# Minibinder variants against a MerR family regulator from Lactiplantibacillus plantarum

The target was a MerR family transcription regulator from Lactiplantibacillus plantarum, possibly a single domain of the full protein.

Target sequence: MFTITATAQKYGVSNNALRYYESVGLIGPIKRDQNGIRQFSASDQEMVNRIVHLRQLGASIKEIQQYSFRPEEVTLERTVALKKFLLRLNGDLEAQEAQIKIEKQYLKAKIEHLDGDILSMKSHKTTQMG

Starting minibinder, 78 residues: MPEFIREELARIKTDEELEAFVEWVYDNYFDKREEEIKRDGVNVEEKLAELYREEEEFVRLSAEALQRHIRAWLAASQ

Predicted complex (target, then binder):
């Protein structure tokens, strides 16, 4: 069992993000101890982890709410919809990877050109000084 | 629960606006009210129970606001 602050720290989110996830039903309800303090179970923390990963992949909260479901809510229709959604996220990542590759190729070519310029400048300077 | 909170939840159209507002309400209403009740020390259990019932209503209204946005978003996608 973890407090809200310990959970937020563990998963790299703010306390208020966790309160929002609870308020819109993505997690919880989170049990409170006799002092009124939220206590996140291992199951609660697993749900937080999933939300954080989906957010990092670029999913909006509305998409997570629409496409995520608890194990007891599983149906074929929901599973197919979730798969389609995850494939879209993967496609977005593949497009980003392709763009990064193009940018690295451009940078490599620029560096190689500058290496040639530097070598040429050093050779010309050495000849004139010598 | 203050009426302006109900009014703002009814007006909000995006999940980004909703997230910001929910965070503000916790920081400026629920957390402060809980601190006041505990600091005052009078009828603490009863007053906290009332506050937690207000929070339950707030959670329900917040979930309804998100569902309205999702329905509008799905309709615009078709």

The site on the target was formed mainly by two helical stretches, Asn16 to Val24 and Ile61 to Tyr67, together with helical Arg55 and the loop residues Arg32 and Arg38. All structures and effects on binding were computed rather than measured.

Each step edited the best design so far, called the template, and was compared with it. The first template was the starting design, which could not be placed reliably on the target.

## Step 1: E19S + E23D

E19S + E23D in the binder was predicted to weaken binding. Both edits shortened glutamates in binder helix 2, one removing the charge and the other keeping it. Neither design had a reliable pose, so contacts could not explain the decline. The template stayed.

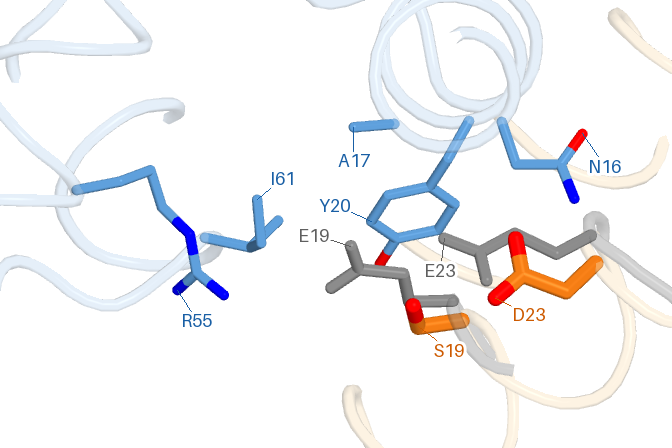
E19S + E23D with target Asn16, Ala17, Tyr20, Arg55 and Ile61, showing old side chains in gray, new ones in orange and target residues in blue. These views use one predicted model apiece and draw its polar contacts as dashes; the text goes by what most predictions agree on, which may be fewer bonds.

## Step 2: Y52D + A63S

Under Y52D + A63S, predicted affinity moved downward. In binder helix 3, an aromatic ring became a short acid and an alanine gained a hydroxyl. The binding geometry remained uncertain, leaving the cause unknown, and neither edit was kept.

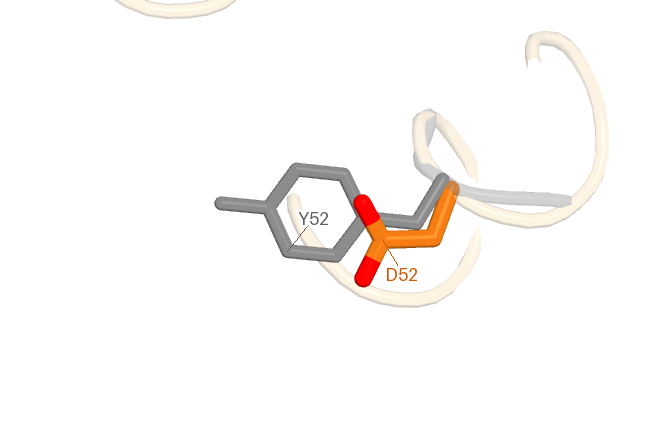
Y52D with the old binder laid onto the new pose and no target residue near enough to draw.

## Step 3: E23Y + Y52R

Once the binder acquired E23Y + Y52R, the complex was expected to be far more stable. A well-defined pose appeared, with binder Tyr23 against target Asn16, Ala17 and Tyr20. A ring plausibly suited this uncharged, partly aromatic patch better than a carboxylate, which is costly to bury.

Binder Arg52 lay against target Arg32 despite their shared positive charge. The two contributions could not be separated, and both edits entered the template.

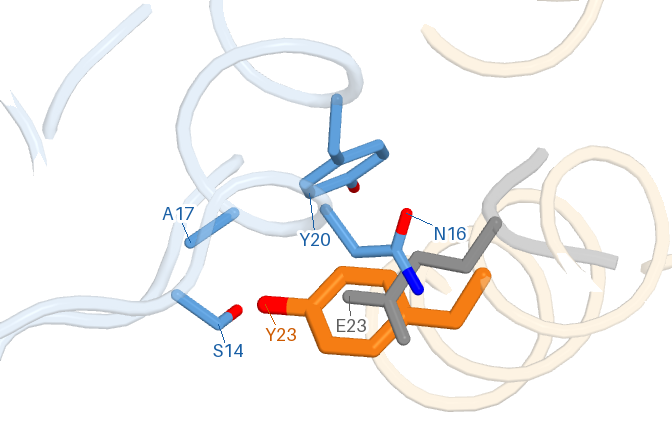
E23Y with target Ser14, Asn16, Ala17 and Tyr20.

## Step 4: D15Y + E19N

Following D15Y + E19N, the modelled complex was far less stable. In helix 2 of the template, Asp15 hydrogen-bonded to the backbone of target Ile61 and Lys62, paired with the Lys62 charge, and bonded to target Tyr20 through its own backbone. Binder Glu19 touched Tyr20 and formed a salt bridge with target Arg55.

The variant had no dependable pose and was dropped. Removing both acids probably cost it an anchor on this basic surface.

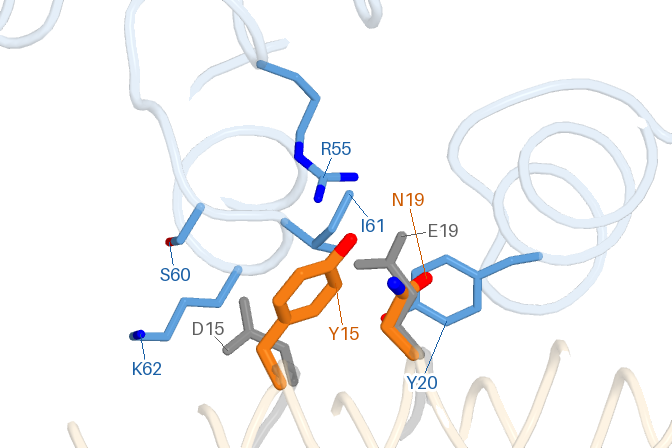
D15Y + E19N laid onto the earlier design's pose, with target Tyr20, Arg55, Ser60, Ile61 and Lys62.

## Step 5: V59Y

Carrying V59Y, the binder was predicted to bind far more readily. Val59 in helix 3 had reached only target Ser23. Tyrosine covered both Glu22 and Ser23 and hydrogen-bonded to target Glu22 and Arg38, while binder Trp73 gained contact with target Tyr67.

A longer side chain whose hydroxyl can both donate and accept hydrogen bonds seemed well matched to this patch of mixed charge. V59Y joined the template.

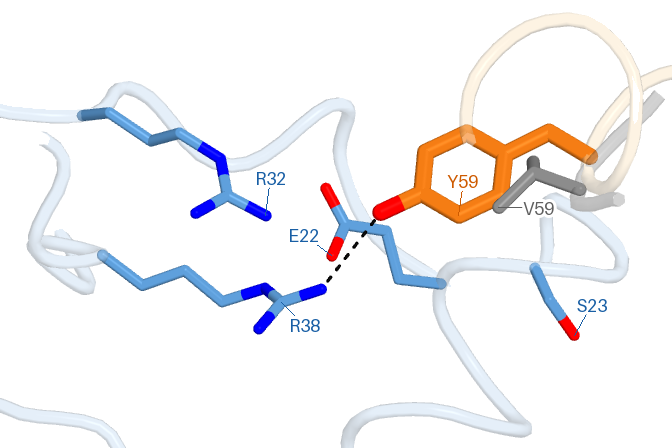
V59Y with target Glu22, Ser23, Arg32 and Arg38.

## Step 6: R52K + L66F

R52K + L66F greatly weakened computed binding. Binder Lys52 only grazed target Arg32. In helix 3, Leu66 had nestled among target Val24, Lys62 and Gln65, and phenylalanine exchanged the Lys62 contact for Ile61.

Binder Asp15, Ala63 and Trp73 also lost their packing against target Ile61, Val24 and Tyr67, respectively. The larger ring may have shifted the interface, though it was not tested alone. Both edits were discarded.

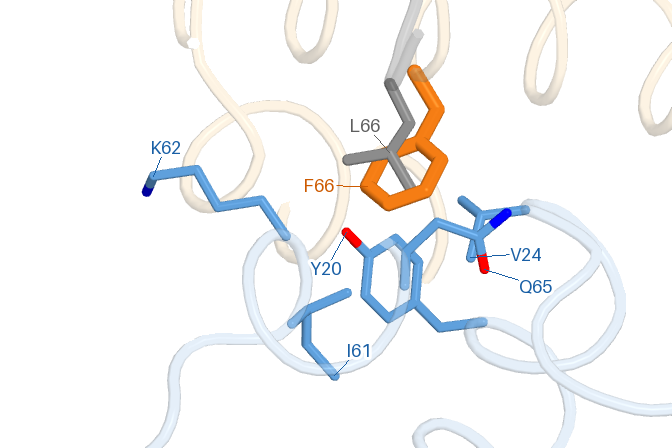
L66F with target Tyr20, Val24, Ile61, Lys62 and Gln65.

## Step 7: A63V + H69I

Under A63V + H69I, predicted affinity moved upward. Both edits lay in binder helix 3. Val63 met target Val24 as alanine had, while Ile69 hardly reached target Lys62, against which histidine had rested.

Valine may have buried more nonpolar surface, but the contacts offered no clear explanation or way to divide the credit. Both edits were carried into the template.

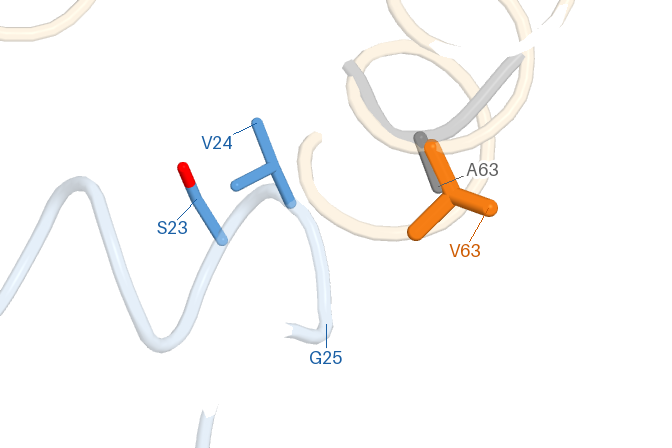
A63V with target Ser23, Val24 and Gly25.

## Step 8: D15N + R52M

With D15N + R52M in place, the complex was expected to be much less stable. Binder Asn15 still hydrogen-bonded to target Tyr20 and Lys62, but lacked the salt bridge and the bonds to the Ile61 and Lys62 backbone. Binder Met52 stayed against target Arg32, and Trp73 parted from target Tyr67.

Relieving the like-charge pairing at 52 did not save the variant, suggesting that the charge at 15 mattered more. The template stayed.

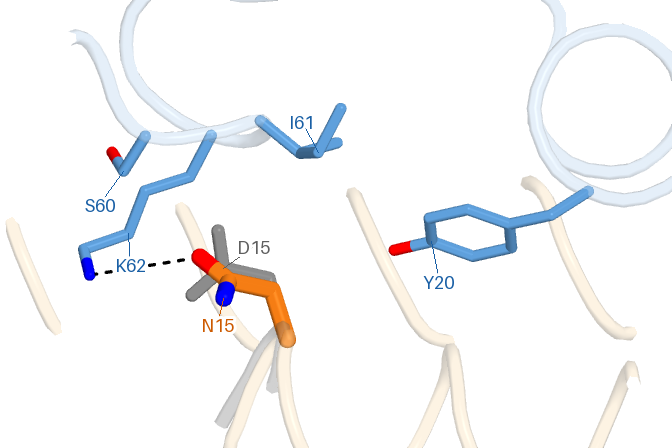
D15N with target Tyr20, Ser60, Ile61 and Lys62.

## Step 9: D31G + L66N

Following D31G + L66N, the modelled complex was far less stable. Glycine removed the salt bridge from Asp31, in binder helix 2, to target Arg19. Binder Asn66 still touched target Val24 and hydrogen-bonded to Gln65, but left Lys62. Binder Tyr59 also lost its hydrogen bonds.

The missing ion pair, a more flexible helix and an amide beside nonpolar Val24 could each have contributed. Neither edit was retained.

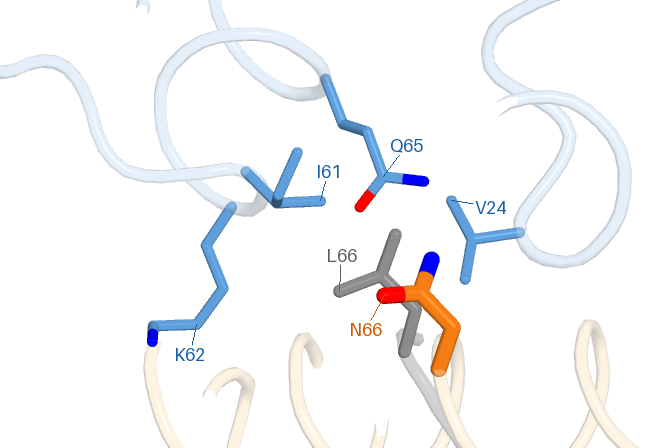
L66N with target Val24, Ile61, Lys62 and Gln65.

## Step 10: D15E + Y59L

Bearing D15E + Y59L, the binder was predicted to bind less readily. Glu15 preserved the salt bridge to target Lys62 and the bonds to the target backbone. Leu59 covered target Glu22 and Ser23 but could not hydrogen-bond to Glu22 or Arg38, a plausible cost.

Elsewhere, binder Tyr26 bonded to target Arg38 and binder Asp27 paired with target Arg19. However, binder Glu19 lost its bridge to target Arg55, and binder Glu55 approached the like charge of target Glu22. The pair was set aside.

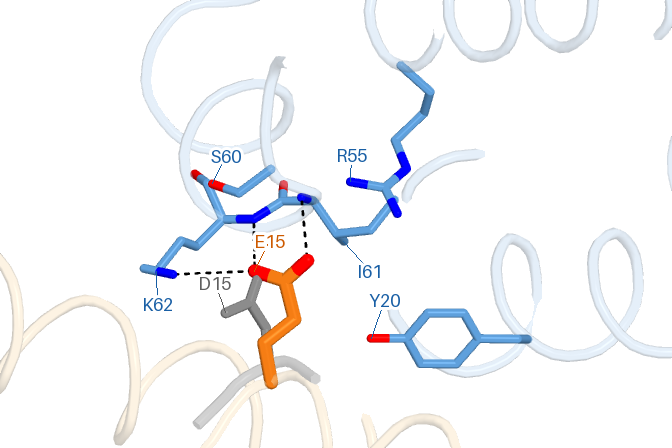
D15E with target Tyr20, Arg55, Ser60, Ile61 and Lys62.

## Step 11: Y59E + W73Q

Y59E + W73Q sharply weakened predicted binding. Binder Glu59 formed a salt bridge with target Arg38 but sat close to acidic Glu22. Trp73, late in binder helix 3, had spread across target Lys62, Glu63, Gln66 and Tyr67, whereas glutamine made no lasting contact.

Binder Leu74 gained contact with Lys62, but Asp15 lost its hydrogen bonds to target Tyr20, Ile61 and Lys62. Repulsion and lost aromatic surface were both possible causes. The template stayed.

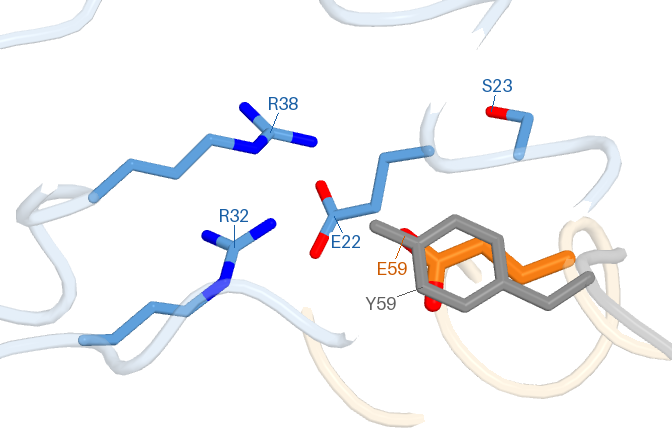
Y59E with target Glu22, Ser23, Arg32 and Arg38.

## Step 12: D15V + E19Y

Under D15V + E19Y, computed affinity fell steeply. The binder could no longer be positioned reliably, and neither new side chain could replace the salt bridges to target Lys62 and Arg55. As in step 4, the result suggested that at least one of these acids was needed. The edits were dropped.

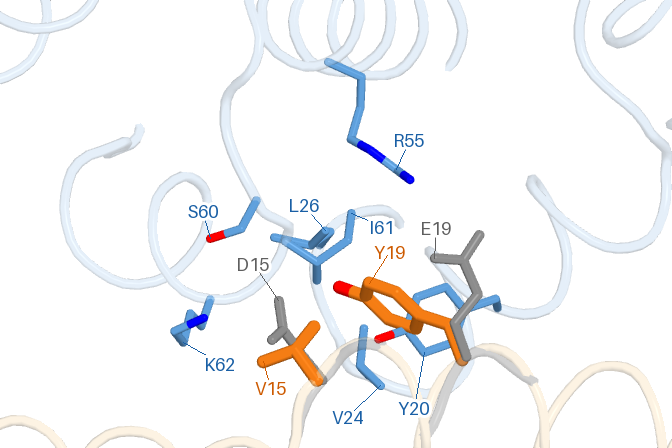
D15V + E19Y laid onto the earlier design's pose, with target residues including Tyr20, Arg55, Ile61 and Lys62.

## Step 13: Y23H + L66Y

Once the binder acquired Y23H + L66Y, the complex was expected to be far less stable. No trustworthy pose remained. Judging from the template, histidine offered a smaller, more polar ring to target Ala17 and Tyr20, while tyrosine brought bulk and a hydroxyl toward target Val24. Either could have been responsible, and neither was kept.

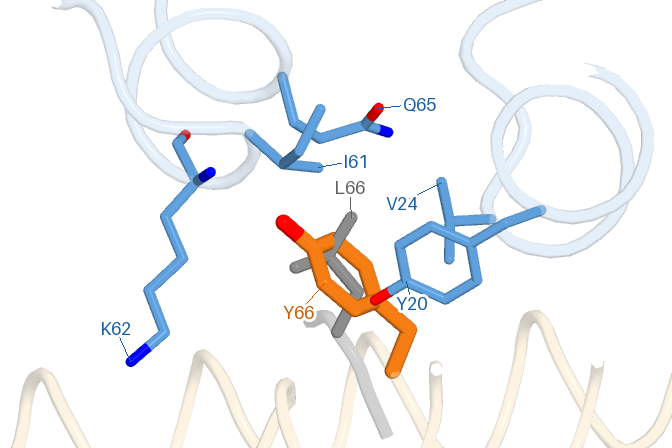
L66Y with target Tyr20, Val24, Ile61, Lys62 and Gln65.

## Step 14: Y23F + Y59K

Following Y23F + Y59K, the modelled complex was about equally stable. Binder Phe23 covered target Asn16, Ala17 and Tyr20 as tyrosine had, suggesting that the hydroxyl was dispensable. Binder Lys59 lay along target Glu22 and Ser23, and its salt bridge to Glu22 perhaps compensated for tyrosine's hydrogen bonds.

Binder Tyr26 gained a hydrogen bond to Ser23, while binder Glu55 neared Glu22 and the bridge from Glu19 to target Arg55 disappeared. The template was unchanged.

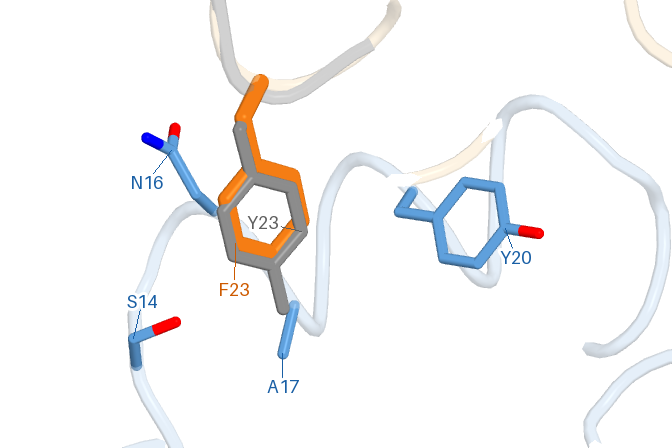
Y23F with target Ser14, Asn16, Ala17 and Tyr20.

## Step 15: D15E

Carrying D15E alone, the binder was predicted to bind about as before. The longer acid lost the bond to target Tyr20 and touched Ser60, but still held the Ile61 and Lys62 backbone and the Lys62 charge. Binder Tyr26 and Asp27 again engaged target Arg38 and Arg19, while Glu19 lost target Arg55.

Either carboxylate therefore seemed adequate, which pointed to Y59L as the likely liability in step 10. D15E was not adopted.

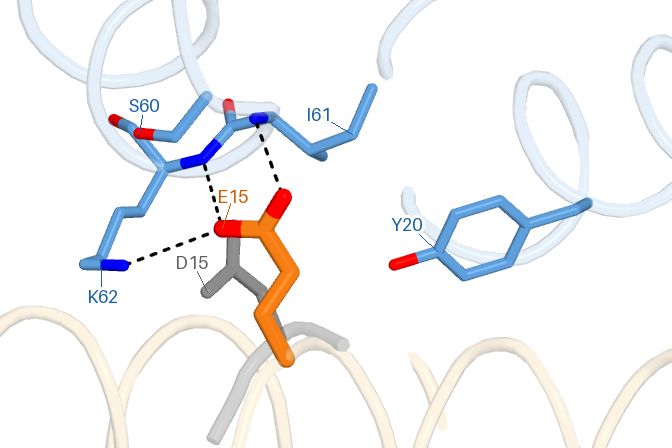
D15E with target Tyr20, Ser60, Ile61 and Lys62.

## Step 16: L66Y

L66Y by itself greatly weakened predicted binding. Leucine had fitted among target Val24, Lys62 and Gln65, but with tyrosine no reliable pose was found. This edit was enough to reproduce the kind of loss seen in step 13, leaving the effect of Y23H unknown. Together with step 6, it suggested too little room for an aromatic ring. Leu66 stayed.

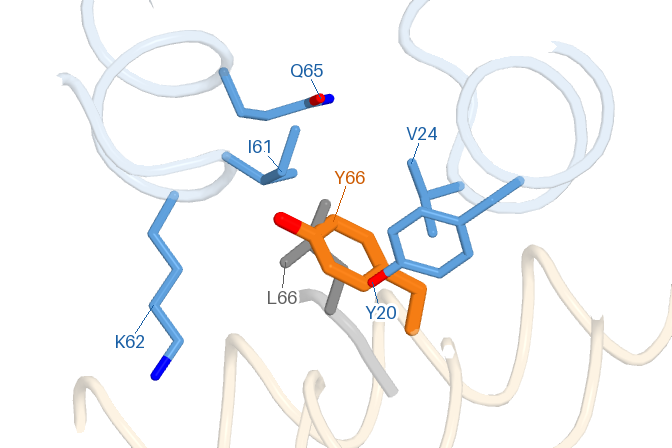
L66Y with target Tyr20, Val24, Ile61, Lys62 and Gln65.

## Step 17: V22T + R52E

Under V22T + R52E, predicted affinity hardly moved. In binder helix 2, Thr22 touched target Tyr20 like the similarly shaped valine, although binder Tyr23 lost its own contact with that ring. Binder Glu52 only brushed target Arg32, which may be why reversing the charge brought no evident benefit. The template stayed.

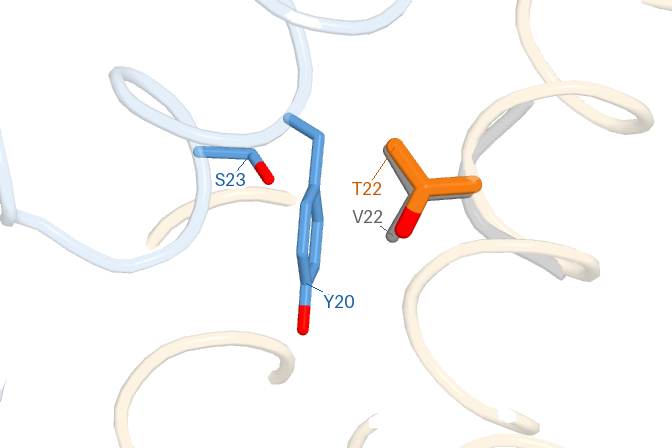
V22T with target Tyr20 and Ser23.

## Step 18: D27T + W73S

With D27T + W73S in place, the complex was expected to be less stable. Thr27 in binder helix 2 preserved aspartate's hydrogen bond to target Asn16, but Ser73 made none of tryptophan's contacts with the target helix.

As in step 11, distant binder Asp15 lost its hydrogen bonds to target Tyr20, Ile61 and Lys62. Tryptophan may thus have helped seat this end of the interface, though it was never replaced alone. Neither edit was kept.

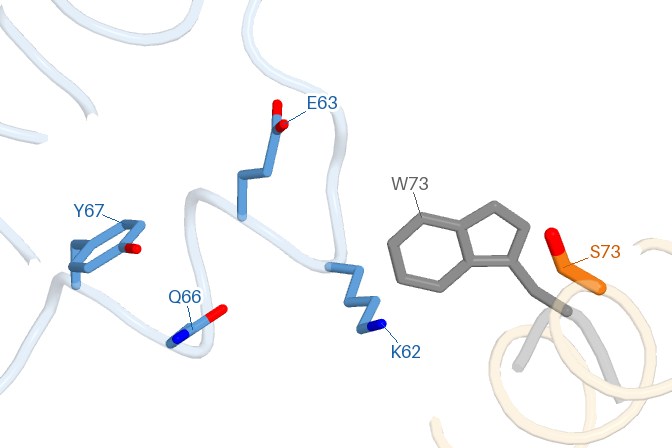
W73S with target Lys62, Glu63, Gln66 and Tyr67.

## Final design: E23Y + Y52R + V59Y + A63V + H69I

The best design overall was the template from step 7. It ranked far above the start in predicted binding and had a confidently modelled interface.

Final sequence: MPEFIREELARIKTDEELEAFVYWVYDNYFDKREEEIKRDGVNVEEKLAELRREEEEFYRLSVEALQRIIRAWLAASQ

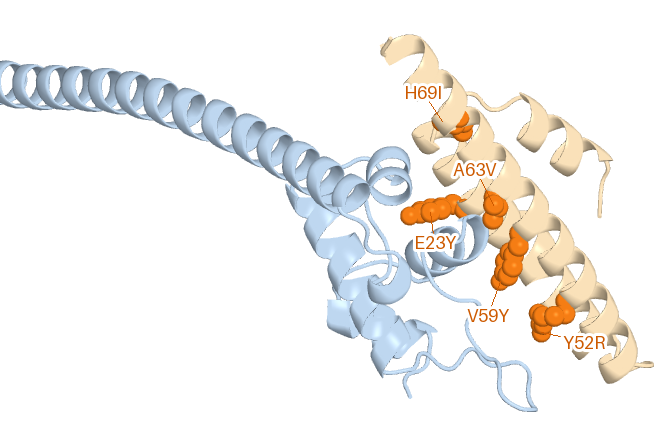
The whole final complex, with the target in pale blue, the binder in pale orange and side chains that differ from the start as orange spheres.

## What this target wants from a binder

Along binder helix 2, the predictions favored an acid at 15, either Asp or Glu, to engage target Lys62 and the adjacent backbone. They favored Tyr or Phe at 23, against target Asn16, Ala17 and Tyr20. Binder Leu18 and Val22 added packing around Tyr20, while Glu19 and Asp31 paired with target Arg55 and Arg19.

Along helix 3, they favored a long side chain at 59 able to bond with target Glu22. Tyrosine had the clearest support, and lysine was tolerated alongside Y23F. Aliphatic Val63 and Leu66 suited target Val24, Trp73 gave broad cover from target Lys62 to Tyr67, and Glu55 paired with target Arg32 and Arg38. Preferences at binder positions 52 and 69 remained unresolved.

The clearest thing to avoid was tyrosine at 66. On the less direct evidence of paired edits, the predictions also disfavored Phe or Asn at 66, an uncharged residue at 15, Leu or Glu at 59, and a smaller polar residue in place of Trp73.